A valine in a strand of the target, a bacterial SHSP domain-containing protein, lies at the center of this site, offering a binder both its backbone for hydrogen bonding and its side chain for packing. Our binder is a nanobody. Every structure and binding effect here is computed, and none is measured.

The target sequence: MAKSDDQAFEVGDWMPVVDIDETEDTFVVKAELPGVEKDDVSVNIDNGVLTIKGEKKTKTEDKKRHRVECTYGSFVRSFTLPQAIKTEKVEAEYKNGILNLTIPKSEEAKPKQIEVKVK

The starting nanobody: QVQLVESGGGLVQAGGSLRLSCAASGLSFSSAAMGWFRQAPGKEREFVAAIDSDGDTKYADSVKGRFTISRDNSKNTQYLQMNSLKPEDTAVYYCAADYGHFGRSSRLWSYWGQGTQVTVSS

Computed backbone of the complex, before any changes:
Amino acid sequence: MAKSDDQAFEVGDWMPVVDIDETEDTFVVKAELPGVEKDDVSVNIDNGVLTIKGEKKTKTEDKKRHRVECTYGSFVRSFTLPQAIKTEKVEAEYKNGILNLTIPKSEEAKPKQIEVKVK
Amino acid sequence: QVQLVESGGGLVQAGGSLRLSCAASGLSFSSAAMGWFRQAPGKEREFVAAIDSDGDTKYADSVKGRFTISRDNSKNTQYLQMNSLKPEDTAVYYCAADYGHFGRSSRLWSYWGQGTQVTVSS
Repeated sequence: MAKSDDQAFEVGDWMPVVDIDETEDTFVVKAELPGVEKDDVSVNIDNGVLTIKGEKKTKTEDKKRHRVECTYGSFVRSFTLPQAIKTEKVEAEYKNGILNLTIPKSEEAKPKQIEVKVK
Repeated sequence: QVQLVESGGGLVQAGGSLRLSCAASGLSFSSAAMGWFRQAPGKEREFVAAIDSDGDTKYADSVKGRFTISRDNSKNTQYLQMNSLKPEDTAVYYCAADYGHFGRSSRLWSYWGQGTQVTVSS
């Protein structure tokens, strides 16, 4: 039965917290994914939409659970980036449950210096 | 826009060798994980091999010792060297890439090629 697989990627069970910052030349993204293995994180950018998805697994075999307060299951976060980017220069680092992305802006997306003269 | 294009498939005798290539555009393999999956008729797509941006590799048990994944970042191309081929290796082989992971689950790989047929005759 593939019910859980379909639901896992269409409807997230939890939402990781994410910061998105913009510098002159880049978007810088930080996602906190505590307890998520690197192999269980997917990142893509299509048509200006950044998607971070995956699964936070739990081991519940042969256990009586007395308190469950941690969040587990699938996650999906999507963000529309306001400007064109260089997909071939995206850098991703995953360490200690933190995903860091550096996404360079394309040249046509960067502000151009315009000289305006008023008489 | 990311595109992956496989090549190098074909017909080969059992015991023979093939090298598959996957060229990328719109994505640099120096920054992404890369992998190969395969799908035989009537079967689910299965993991074959992966290599991450740091050069760490993974292989399915059925191909370990026979297949080698590698990359050439200057050509933005990854390769799968397939030696000692068996009829059971017959499948469509797909190149895959993702910025975030190089795991065995096909469902988390974001970018895919169109596939190349490998047929191993007995």

Numbering runs sequentially along each chain, with no antibody scheme. At the start, the nanobody's CDR3 loop lies along target residues Asp39 to Ile45, which include that valine, Val43, while CDR1 meets target Thr87, Glu88 and Val90. Each round makes substitutions in the parent sequence, meaning the best nanobody so far.

## Round 1: D98E

Q: I'm curious what you think: does D98E leave the target bound more firmly than the parent sequence does?

A: No, far less firmly, by prediction. In CDR3, Asp98 hydrogen-bonds to target Ser42 and the backbone of Val43. Glutamate keeps the charge, yet no reliable complex emerges, so its extra carbon may push the carboxylate past those partners.

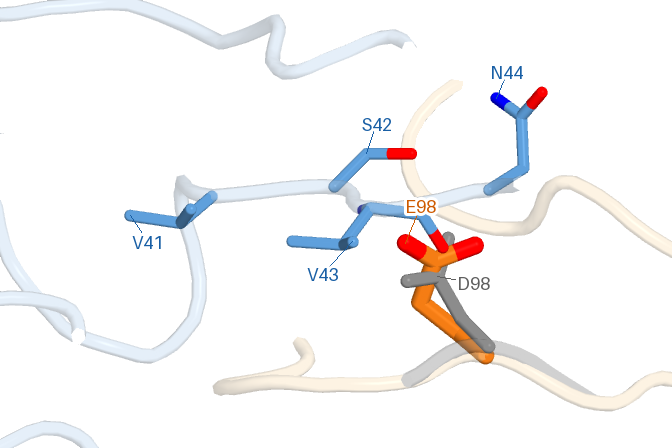
D98E laid onto the parent's pose, with the old side chain gray, the new one orange and target Val41 to Asn44 blue. Only one of the repeated predictions is pictured each time, with dashes for its possible hydrogen bonds; some don't hold up in repeat predictions, and the text doesn't count them.

## Round 2: S31R

Q: Frankly, is S31R bad news for binding?

A: Yes, predicted binding suffers badly. Ser31 in CDR1 hydrogen-bonds to the backbone of target Val90. The variant cannot be placed with confidence, perhaps because arginine is too long for such a close approach.

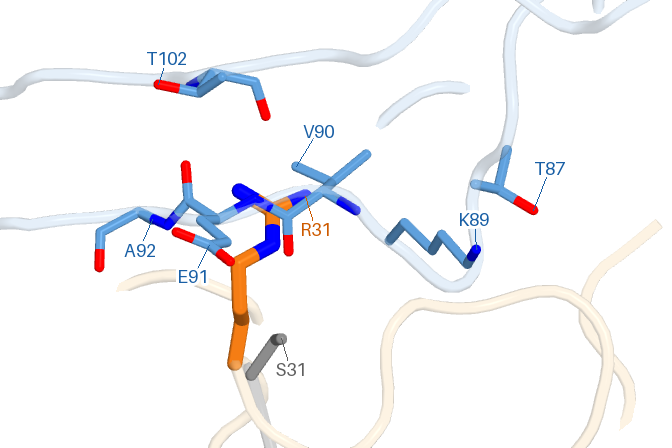
S31R overlaid on the parent's pose, near target Lys89, Val90 and Glu91.

## Round 3: S31R/F102M

Q: Might you tell me whether S31R/F102M makes a weaker binder?

A: Yes, a far weaker one in the model. Phe102 in CDR3 only grazes target Asp39, and the variant has no dependable pose. S31R already does comparable harm alone, so we learn only that methionine fails to rescue it.

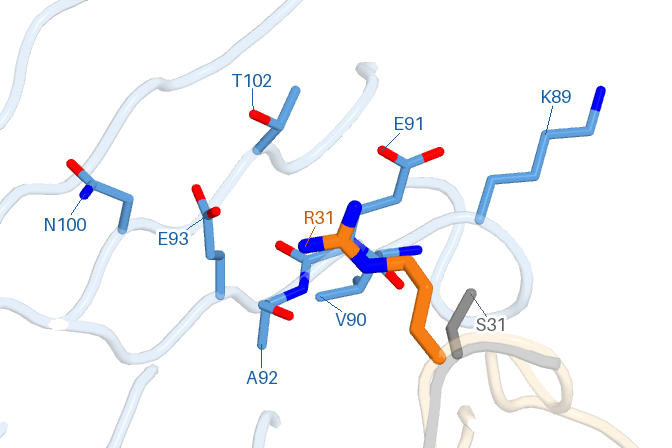
S31R from the double variant, laid onto the parent's pose near target Lys89 to Glu93.

## Round 4: G100M/Y111Q

Q: Is G100M/Y111Q likely to strengthen binding?

A: Yes, stronger binding is predicted, and this becomes the parent sequence. In CDR3, Gly100 hardly reaches the target, whereas Met100 settles against its Lys38, Val41, Val43, Ala92, Glu93, Tyr94 and Leu99. Binder Tyr111 rests on target Asn44 and bonds to the Ile45 backbone; Gln111 instead hydrogen-bonds to Asn44. Filling a largely hydrophobic pocket is a plausible source of the gain, but the substitutions arrive together, so neither can claim it.

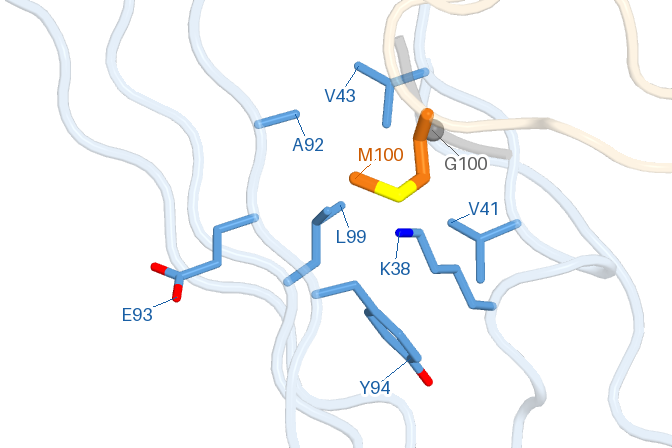
G100M among target Lys38, Val41, Val43, Ala92, Tyr94 and Leu99.

## Round 5: H101Y/L108I

Q: I'd welcome your view: does H101Y/L108I hold the target more firmly than the new parent sequence?

A: No, the modelled hold is far looser, with no trustworthy pose. In CDR3, His101 hydrogen-bonds to the backbones of target Asp39 and Val41, while Leu108 lies against target Asp40, Ser42, Lys53 and Gly54. The larger ring or the shifted branch could spoil that fit, and we cannot tell which.

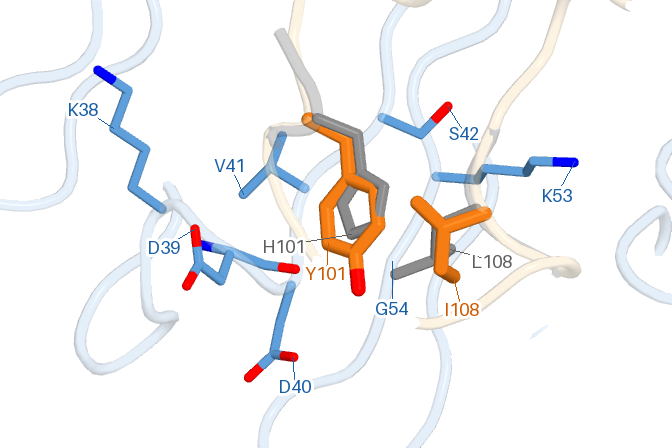
H101Y/L108I overlaid on the parent's pose, beside target Asp39 to Ser42, Lys53 and Gly54.

## Round 6: D98G

Q: Plainly put, is D98G bad news for binding?

A: Yes, computed binding drops sharply, and no convincing complex forms. Glycine has no side chain to bond with target Ser42 and Val43 as binder Asp98 does, and it may also loosen the loop.

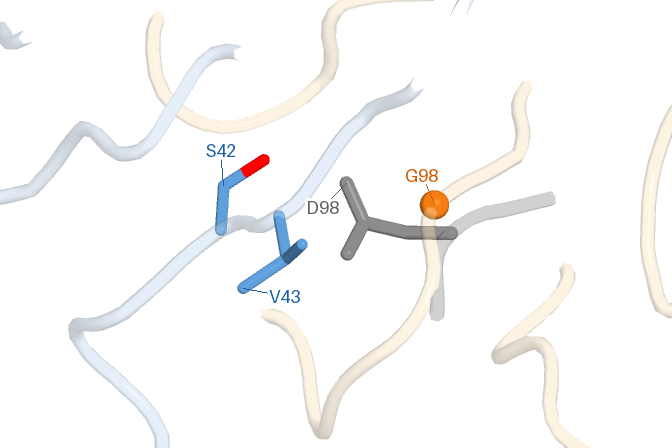
D98G beside target Ser42 and Val43.

## Round 7: Y99N/G103H

Q: I wonder, does Y99N/G103H make this a weaker binder?

A: Yes, much weaker by prediction, with its placement uncertain. In CDR3, Tyr99 pairs backbones with target Val43, presses on Val43, Asn44, Ile45 and Val90, and hydrogen-bonds to the Thr87 backbone. Binder Gly103 merely brushes target Asp39. Losing the ring is the natural suspect, though this round does not isolate it.

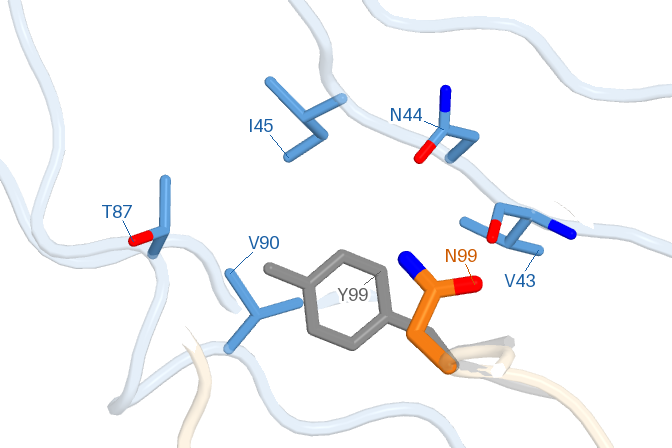
Y99N laid onto the parent's pose, near target Val43, Ile45, Thr87 and Val90.

## Round 8: D98F

Q: Would you expect D98F to strengthen binding?

A: No, it probably weakens it greatly, and the model finds no credible pose. Phenylalanine's ring cannot replace aspartate's hydrogen bonds to target Ser42 and Val43, and its bulk may crowd the strand.

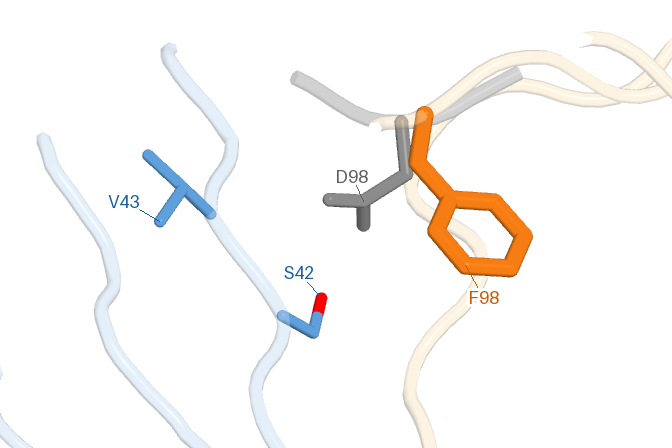
D98F overlaid on the parent's pose at target Ser42 and Val43.

## Round 9: Y99E

Q: I'm curious whether you see Y99E gripping the target more firmly than the parent sequence does.

A: No, far less firmly, the computation says, and no reliable arrangement appears. Glutamate removes the ring and would put a charge beside target Val43, Ile45 and Val90, a nonpolar patch that presumably accommodates it poorly.

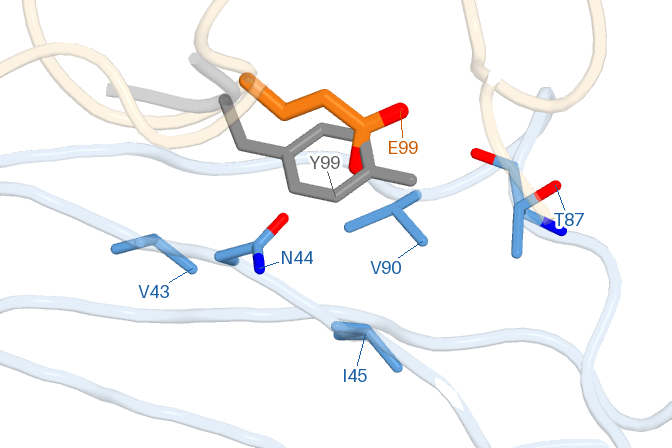
Y99E laid onto the parent's pose, beside target Val43, Ile45, Thr87 and Val90.

## Round 10: R107I

Q: Honestly, is R107I bad news for binding?

A: Yes, predicted binding suffers severely, and the pose becomes uncertain. Yet Arg107 in CDR3 only skims target Lys53 and Glu55, so the contacts do not explain the loss. Its positive charge might suit the acidic residues nearby.

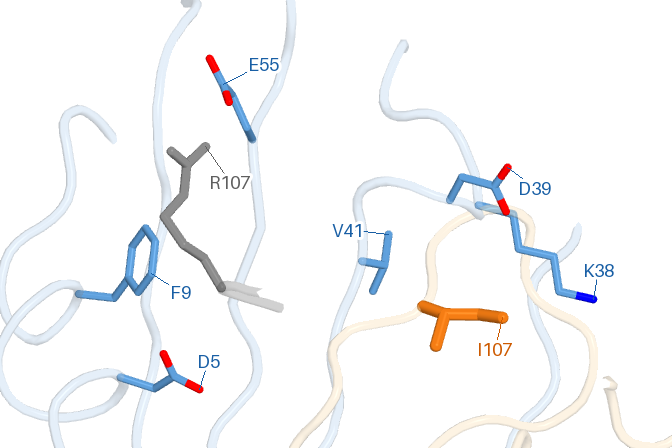
R107I overlaid on the parent's pose, with target Asp5, Phe9, Asp39 and Glu55.

## Round 11: M100I

Q: Could you tell me whether M100I makes a weaker binder?

A: Not weaker; it is predicted to be stronger, in fact, and becomes the parent sequence. Binder Ile100 gives up target Lys38 but keeps Val41, Val43, Ala92, Glu93, Tyr94 and Leu99. With no new contact to explain the gain, we can only infer that the stiffer, branched side chain fits better or loses less freedom on binding.

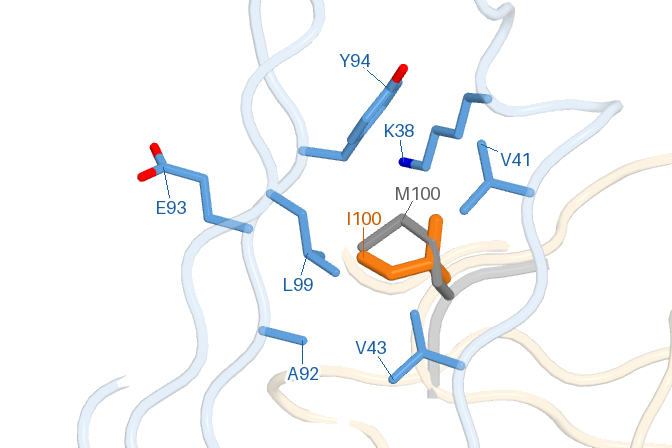
M100I among target Lys38, Val41, Val43, Ala92, Tyr94 and Leu99.

## Round 12: Y99I

Q: Is Y99I likely to strengthen binding?

A: No, a large weakening is predicted. Binder Ile99 keeps its backbone pairing and packing with target Val43 but no longer reaches Asn44, Ile45, Val90 or Thr87. Binder His101 also loses its backbone pairing with target Val41. Hydrophobicity alone seems insufficient without tyrosine's reach and hydroxyl.

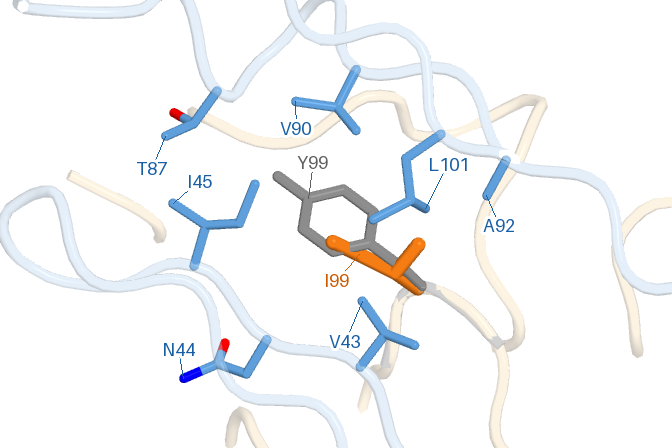
Y99I with target Val43, Asn44, Ile45, Thr87 and Val90.

## Round 13: L27A

Q: I'd appreciate your insight: does L27A leave the target bound more firmly than the parent sequence does?

A: No, less firmly in the model. Leu27 in CDR1 scarcely meets target Thr87 and Glu88. Ala27 rests on Thr87, and neighboring binder Ser28 gains contacts, but binder Tyr99 loses its hydrogen bond to target Thr87. The leucine may help shape its loop.

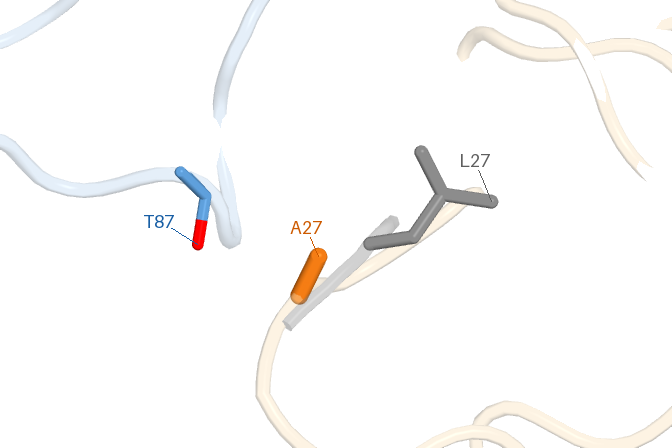
L27A near target Thr87, with the parent laid onto the new pose.

## Round 14: S28F

Q: Straight question: is S28F bad news for binding?

A: Yes, modelled binding suffers greatly. Ser28 in CDR1 just brushes target Glu88, while Phe28 spreads across Thr87 to Val90. Meanwhile, binder Gly26 loses its backbone bond to target Glu88, and binder Ile100 loses touch with target Glu93. These shifts hardly explain so large a drop, but they show that added contact need not help.

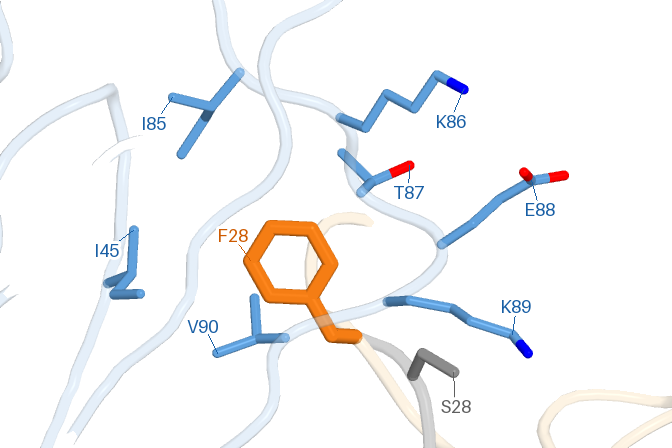
S28F beside target Thr87 to Val90, with the parent laid onto the new pose.

## Round 15: G26H

Q: I wonder if you can tell me: does G26H make a weaker binder?

A: Not weaker, just about equivalent by prediction, so the parent sequence stays. Gly26 in CDR1 bonds through its backbone to target Thr87 and Glu88. His26 keeps only the Thr87 bond, which suggests the other is dispensable.

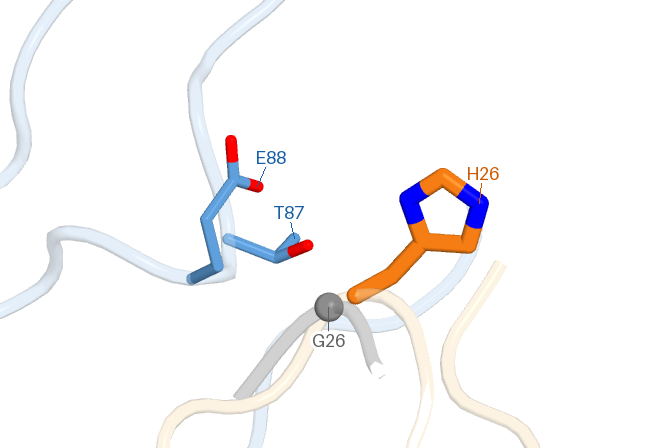
G26H beside target Thr87 and Glu88.

## Round 16: G26Q

Q: Is G26Q likely to strengthen binding?

A: No, it is predicted to be roughly neutral and is not carried forward. Binder Gln26 preserves the bonds to target Thr87 and Glu88. Since these use the binder's backbone, the side chain probably matters little.

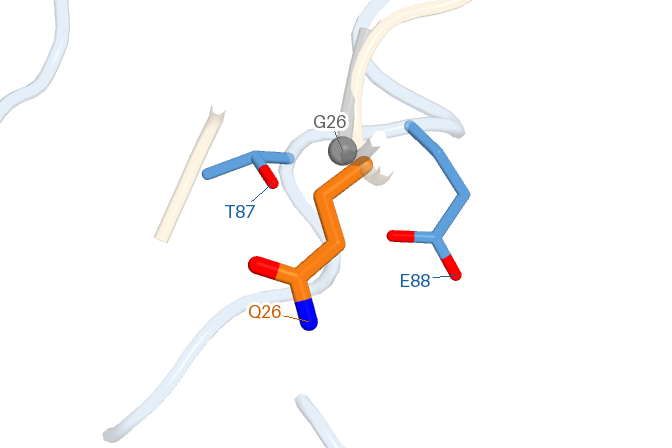
G26Q beside target Thr87 and Glu88.

## Round 17: S110T

Q: I'm curious how you judge S110T: is the target held more firmly than by the parent sequence?

A: No, less firmly, as computed. Ser110 in CDR3 hydrogen-bonds to target Asn44, whereas Thr110 only leans on it. Binder Asp98 loses its bond to target Ser42, and binder Tyr99 its backbone pairing with target Val43. The added methyl may nudge the loop off the strand.

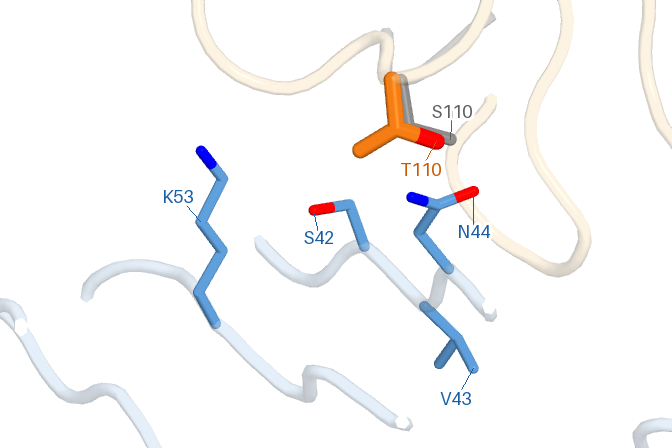
S110T with target Ser42, Val43, Asn44 and Lys53.

## Round 18: S28T/D98N

Q: Candidly, is S28T/D98N bad news for binding?

A: Yes, predicted binding suffers. Binder Thr28 gains hydrogen bonds along the target backbone from Thr87 to Val90, and binder Asn98 retains aspartate's bonds to target Ser42 and Val43. However, binder Tyr99 and His101 lose packing against target Asn44 and Val41, respectively. A shifted CDR1 or the missing charge could be responsible, as neither substitution is tested alone.

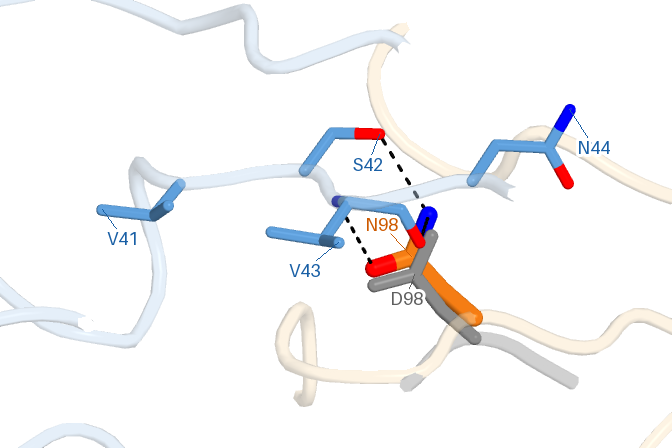
D98N beside target Val41 to Asn44.

## What the predictions favor

The best design carries G100I/Y111Q, reached through rounds 4 and 11. It is predicted to bind far better than the starting nanobody, and its interface is modelled with confidence.

Its sequence: QVQLVESGGGLVQAGGSLRLSCAASGLSFSSAAMGWFRQAPGKEREFVAAIDSDGDTKYADSVKGRFTISRDNSKNTQYLQMNSLKPEDTAVYYCAADYIHFGRSSRLWSQWGQGTQVTVSS

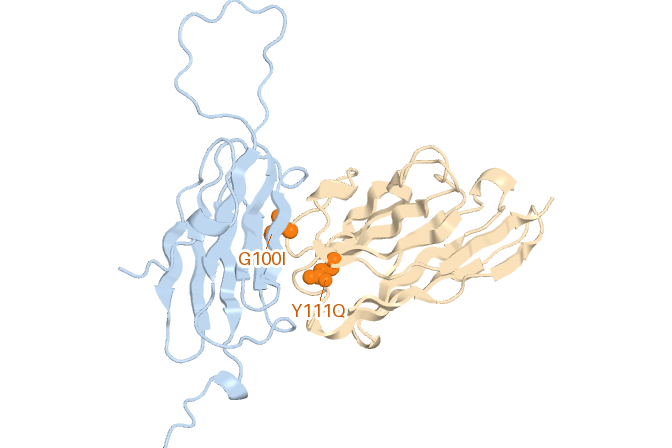
The whole final complex, with the target pale blue, the binder pale orange and the side chains of G100I/Y111Q as orange spheres.

The predictions favor a CDR3 that runs along target Val41 to Ile45, with binder positions 98 to 101 carrying the interface. Position 98 suits a short hydrogen-bonding side chain, with aspartate the best tried. Position 99 wants tyrosine, which covers the nonpolar patch and reaches target Thr87. Position 100 favors a hydrophobic residue among target Val41, Val43, Ala92, Tyr94 and Leu99, with isoleucine ahead of methionine.

Around that core, the favored binder keeps His101 and Leu108, tested only as a pair, and Arg107, despite its faint contacts. Its Ser110 and Gln111 offer polar groups to target Asn44, while its CDR2 residues Asp52 and Lys58, never varied, form salt bridges with target Lys38 and Asp39.

The predictions argue against lengthening or removing the binder's side chain at 98, replacing the ring at 99, or branching at 110. In CDR1, position 26 tolerates both substitutions tried, but bulk at 28 or 31 and trimming Leu27 are all expected to weaken binding.